The target was the beta subunit of Streptococcus beta-galactosidase.

Target sequence: MIYDQLSELSNYQGLHPNLDLALEKLQEIDLTSLDLGRQDLDEDRVYLIVQENRLDKEIGPDFEVHRDYLDLHLLLEGKEIAKYGFGDREVTKIYTSETDFGLEKCERELDVVIDAEHFVIYFPGEAHRPNVHAGDGDTVKKCIVKVLVD

Starting nanobody (numbered sequentially, not by an antibody scheme): QVQLVESGGGLVQPGGSLRLSCAASGRFFVFAAMNWVRQPPGKGLEWVSGISGLGTRTVYADSVEGRFTIIRDNDKKMVYLQMTSLKTEDTAVYYCAKDKKNLISPSGGFDSEGQGTQVTVSS

All structures and outcomes below were predicted by a model, and none was checked by experiment.

The first mutant, F31W in the binder's CDR1 loop, ranked worse than the starting design. Phe31 had nestled among the target's Leu9, Leu26, Gln27, Leu31 and Leu74. With tryptophan, the model could not place the binder reliably, which suggested that the larger ring did not fit this leucine-rich pocket.

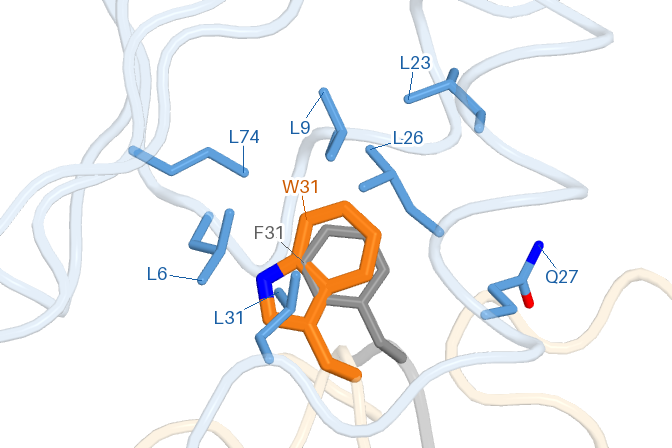
F31W near target Leu9, Leu26, Leu31 and Leu74, with the old side chain gray, the new one orange and target residues blue. The close-ups each come from a single predicted structure, whose polar contacts are dashed; only those that persist from model to model count as bonds in the text.

F31Y+S52Y+G53H+L54A ranked far worse than the start. Besides altering Phe31, it replaced three CDR2 residues gathered around target Gln27, two of which, Gly53 and Leu54, had hydrogen-bonded to it through their backbones. No dependable complex emerged, and the loss could not be assigned to any one change.

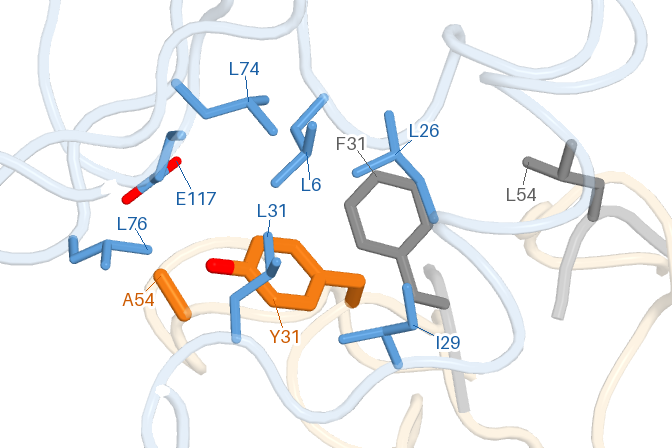
F31Y and L54A, with target residues including Leu6, Leu26, Leu31 and Leu74.

L54Q made the starting design far less likely to bind, by the model. Binder Leu54 had rested against the target's helical residues Ser10 and Gln27, whereas glutamine left the binding mode uncertain. A flexible polar side chain was probably a poor substitute for that nonpolar surface.

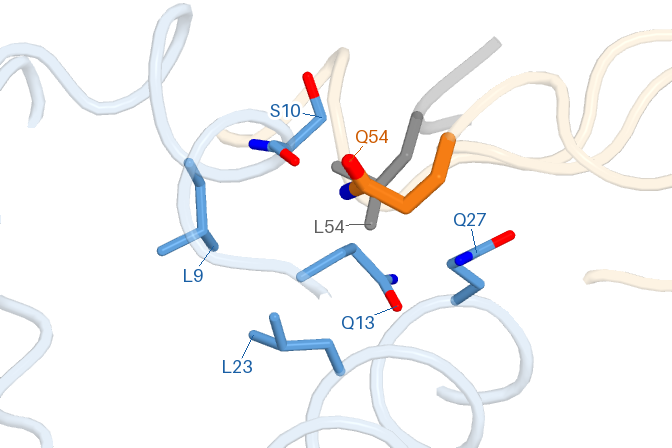
L54Q beside target Leu9, Ser10, Gln13, Leu23 and Gln27.

L54F ranked better than the start and became the best design so far. Phenylalanine kept the contacts with target Ser10 and Gln27, including the backbone hydrogen bond, and also reached Leu9, Gln13 and Leu23. The broad ring apparently filled space that leucine had left open.

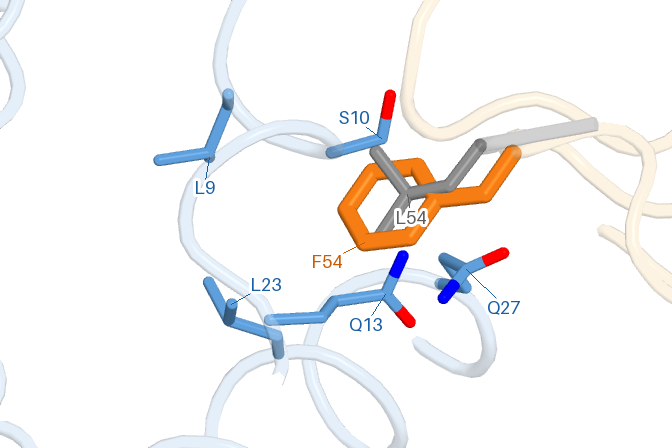
L54F beside target Leu9, Ser10, Gln13, Leu23 and Gln27.

Adding F28H in CDR1 improved the ranking again, and it was carried forward. Phe28 had touched target Leu6, Leu31, Thr32 and Leu76. Histidine retained only Leu31 and Leu76, but formed a hydrogen bond to the backbone of Leu75, in a target strand. That bond seemed to outweigh the lost packing, which included binder Arg27's against target Leu76.

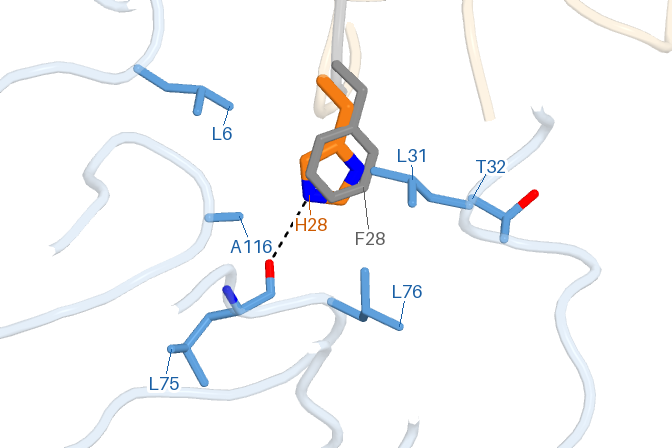
F28H among target Leu6, Leu31, Thr32, Leu75 and Leu76.

With F31L+A32L+S52N+R57K added, the design was more likely to bind, by the model, and became the best design so far. At binder position 31, leucine kept only target Leu26 of the ring's many neighbours. Asn52 hydrogen-bonded to target Gln27, which serine had merely grazed; Lys57 brushed target Glu28, and Leu32, like alanine before it, had no lasting contact. Elsewhere, binder Lys98 gained a salt bridge to target Asp30, binder Val30 reached target Ser7, and binder His28 traded target Leu31 for Leu6. The new polar pairings may have helped, but no single change could be credited.

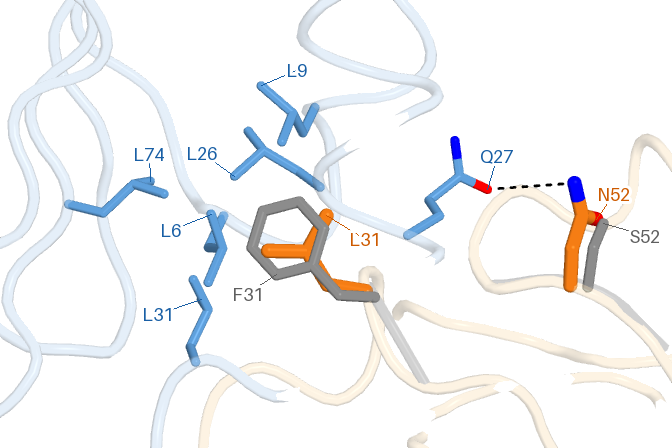
F31L and S52N, with target Leu9, Leu26, Gln27, Leu31 and Leu74.

H28F+L32F+F54L+K57R ranked far worse than that design, and the model found no convincing way to dock it. The mutant gave up both the binder's hydrogen-bonding His28 and its Phe54 ring. These were likelier causes than positions 32 and 57, which had made little or no contact, although this mutant could not separate them.

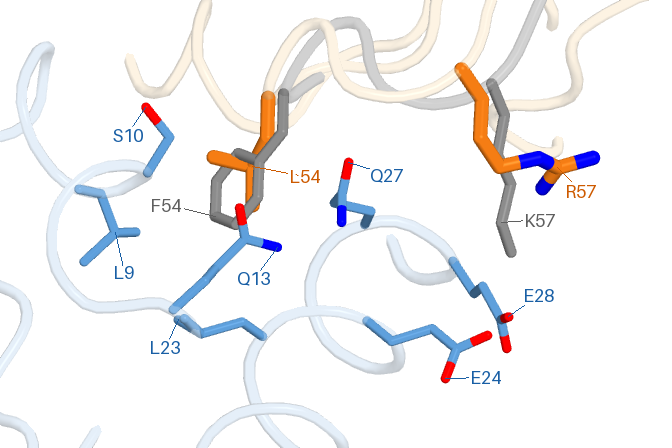
F54L and K57R, with target Ser10, Leu23, Gln27 and Glu28.

F54L alone also ranked far worse than the best design so far. Without the ring that had spanned target Leu9, Ser10, Gln13, Leu23 and Gln27, the binder had no well-defined placement. Leucine had supported a complex in the starting design, so the revised interface seemed to depend more heavily on phenylalanine.

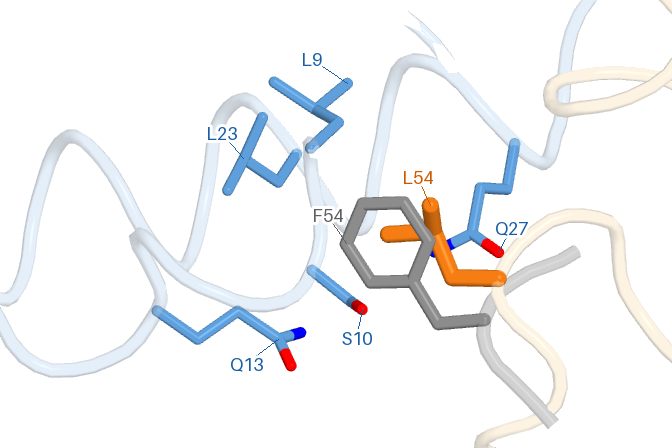
F54L beside target Leu9, Ser10, Gln13, Leu23 and Gln27.

S105D, in CDR3, left the ranking about the same and was not kept. Neither serine nor aspartate made sustained contact with the target, so the added negative charge presumably had little to act on.

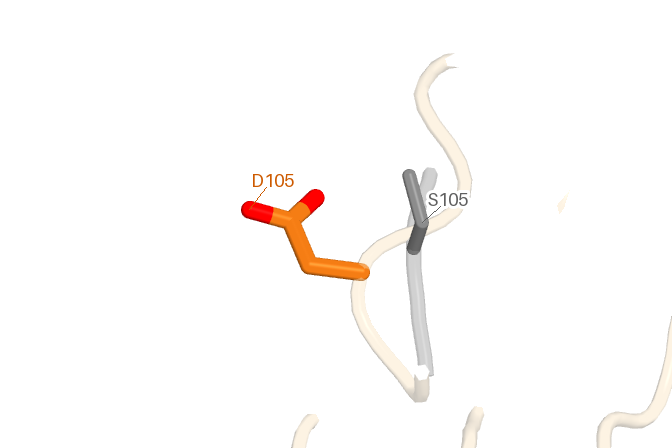
S105D, with no target residue near enough to draw.

P106G likewise ranked about level and was set aside. Replacing proline with glycine can loosen a loop, but neither residue engaged the target steadily at this CDR3 position.

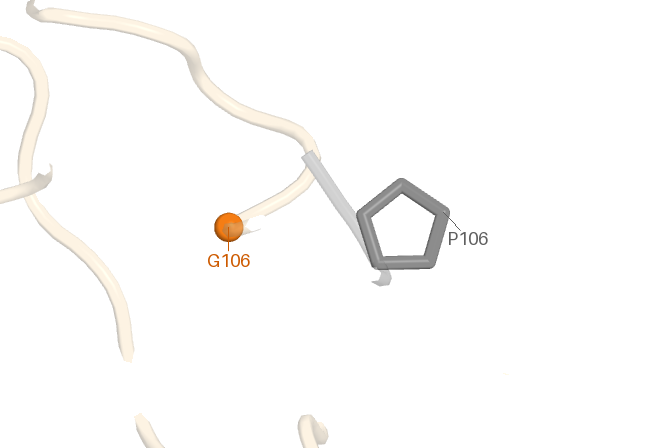
P106G, with the old binder overlaid on the new pose and no target residue near enough to draw.

By the model, H28F+L31F+F54L+K57R was far less likely to bind than the best design so far. Restoring these four starting residues removed the histidine's bond to target Leu75 and the ring beside target Leu23, and no trustworthy complex formed. Because F54L alone had been very damaging, the result said little about phenylalanine at binder position 31.

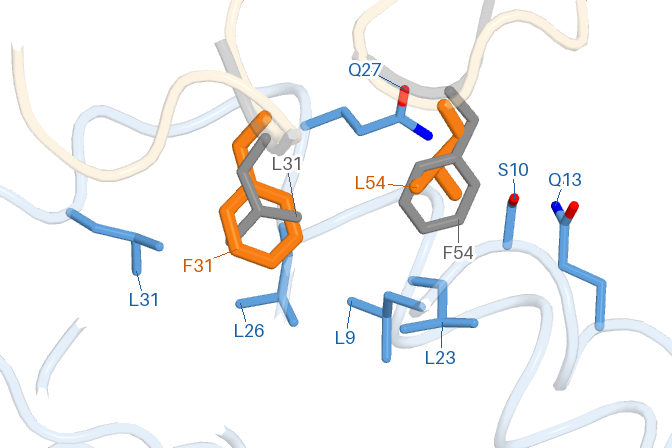
F54L and L31F, with target Leu9, Leu23, Leu26, Gln27 and Leu31.

L31I ranked far worse. The binder's leucine had leaned against target Leu26, whereas isoleucine met the target's own Leu31 instead. The two side chains are equal in size, but isoleucine branches closer to the backbone, so shape probably mattered here as well as hydrophobicity.

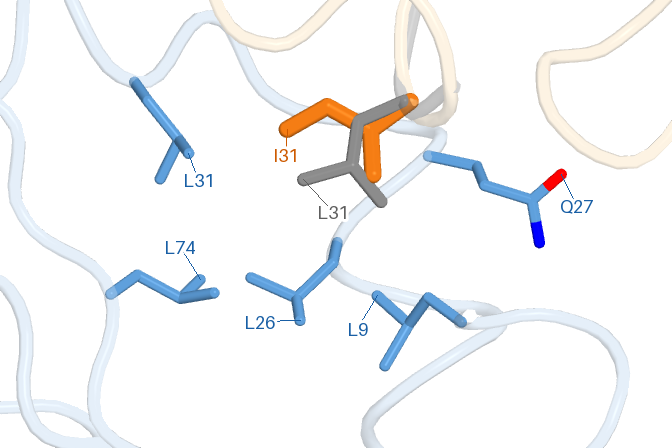
L31I among target Leu9, Leu26, Gln27, Leu31 and Leu74.

R27Q, in CDR1, made no real difference to the ranking and was not adopted. Glutamine stayed against target Ala116 but lost arginine's hydrogen bond to the backbone of target Leu76. That bond and the positive charge therefore appeared dispensable.

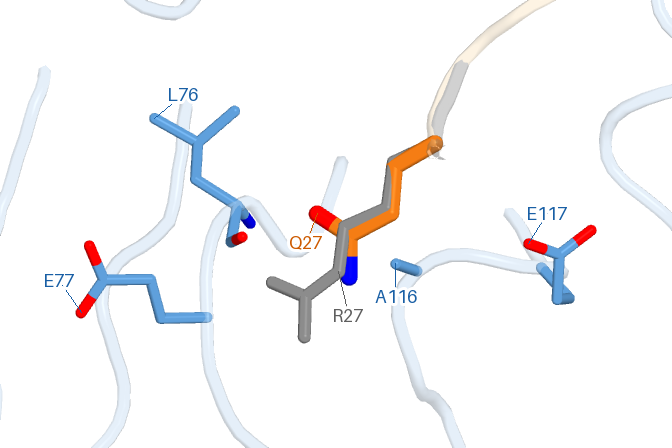
R27Q near target Leu76, Glu77, Ala116 and Glu117.

With F54Q, binding became far less likely by the model. An amide replaced the ring that had lain against target Leu9, Leu23 and their neighbours, and the binder's position was left unresolved. As with L54Q, a polar side chain seemed ill suited to this partly hydrophobic site.

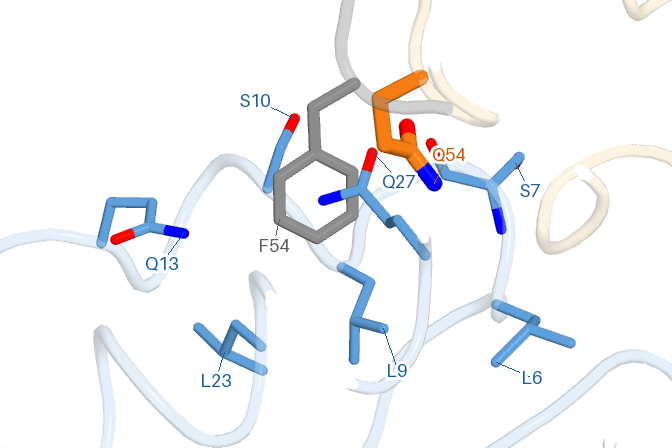
F54Q near target Leu9, Ser10, Gln13, Leu23 and Gln27.

K101N ranked on a par with the best design so far, which stayed as it was. Both lysine and asparagine at this CDR3 position only skimmed target Glu28, suggesting that the opposite charges had contributed little. Binder His28 regained contact with target Leu31, without evident benefit.

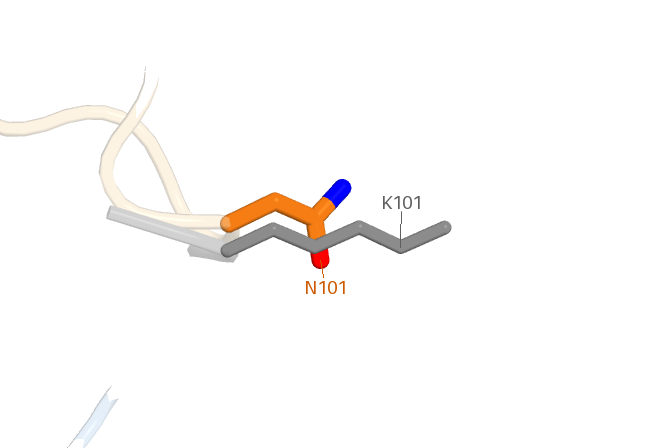
K101N, with no target residue near enough to draw.

H28F on its own ranked far worse. Phenylalanine kept target Leu6 and Leu76 and added Leu31 and Thr32, but could not hydrogen-bond to the Leu75 backbone. Together with the earlier F28H, this suggested that satisfying a backbone polar group was worth more here than wider nonpolar contact.

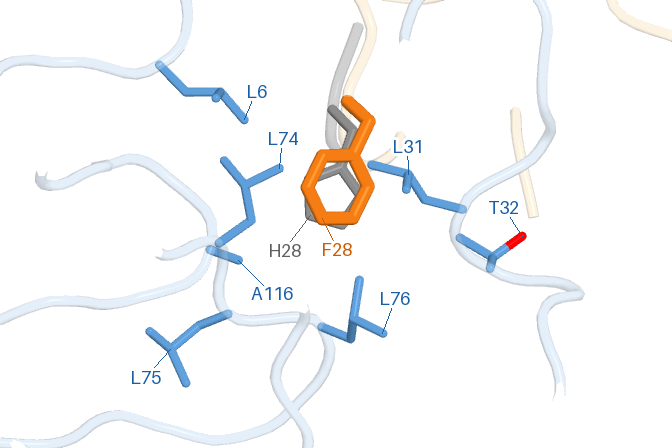
H28F among target Leu6, Leu31, Thr32, Leu75 and Leu76.

After L32A the ranking was essentially unchanged, and leucine was retained. Neither side chain at this CDR1 position held a contact with the target. The salt bridge between binder Lys98 and target Asp30 disappeared, implying that it was not essential.

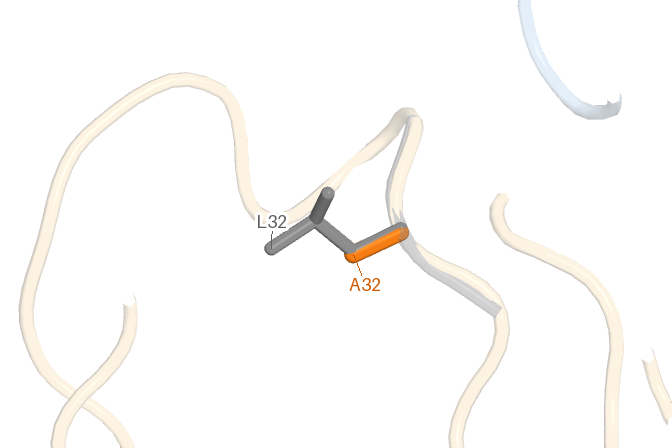
L32A, with no target residue near enough to draw.

V30A, also in CDR1, ranked better and was kept. Valine had contacted Leu6 and Ser7 in a target helix, and alanine held only Leu6. Meanwhile, binder Asn74 gained contact with target Ser7, and binder His28 with target Leu31. The smaller side chain may have let nearby residues settle closer.

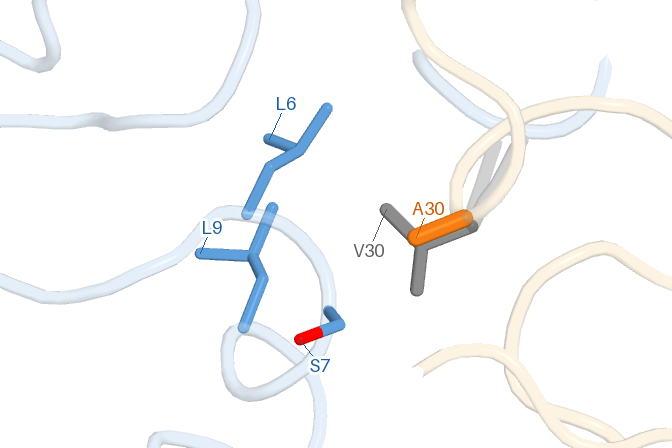
V30A beside target Leu6, Ser7 and Leu9.

The best design overall carried F28H+V30A+F31L+A32L+S52N+L54F+R57K. It ranked far better than the start, although confidence in its predicted interface was only moderate.

Final sequence: QVQLVESGGGLVQPGGSLRLSCAASGRHFALLAMNWVRQPPGKGLEWVSGINGFGTKTVYADSVEGRFTIIRDNDKKMVYLQMTSLKTEDTAVYYCAKDKKNLISPSGGFDSEGQGTQVTVSS

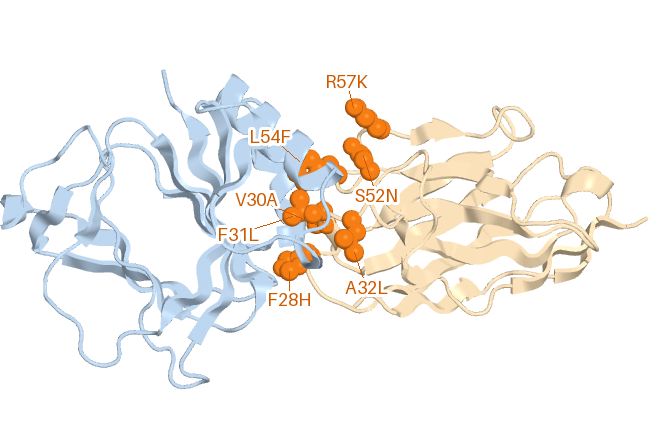
The final complex, with the target pale blue, the binder pale orange and side chains that differ from the start as orange spheres.

For this target, the predictions favored a binder that combined well-fitted hydrophobic side chains with selected hydrogen bonds. The clearest preferences were phenylalanine at binder position 54, against target Leu9, Leu23 and Gln27, and histidine at 28, bonded to the backbone of target Leu75. Position 30 did better with a small alanine, and position 31 accommodated leucine against target Leu26. Binder Asn52 and the backbones of residues 53 and 54 hydrogen-bonded to target Gln27, though the separate benefits of S52N and F31L were never established. Single changes at binder positions 27, 32, 101, 105 and 106 mattered little. The choices to avoid, by the model, were glutamine or leucine at 54, phenylalanine at 28, and bulky tryptophan or beta-branched isoleucine at 31.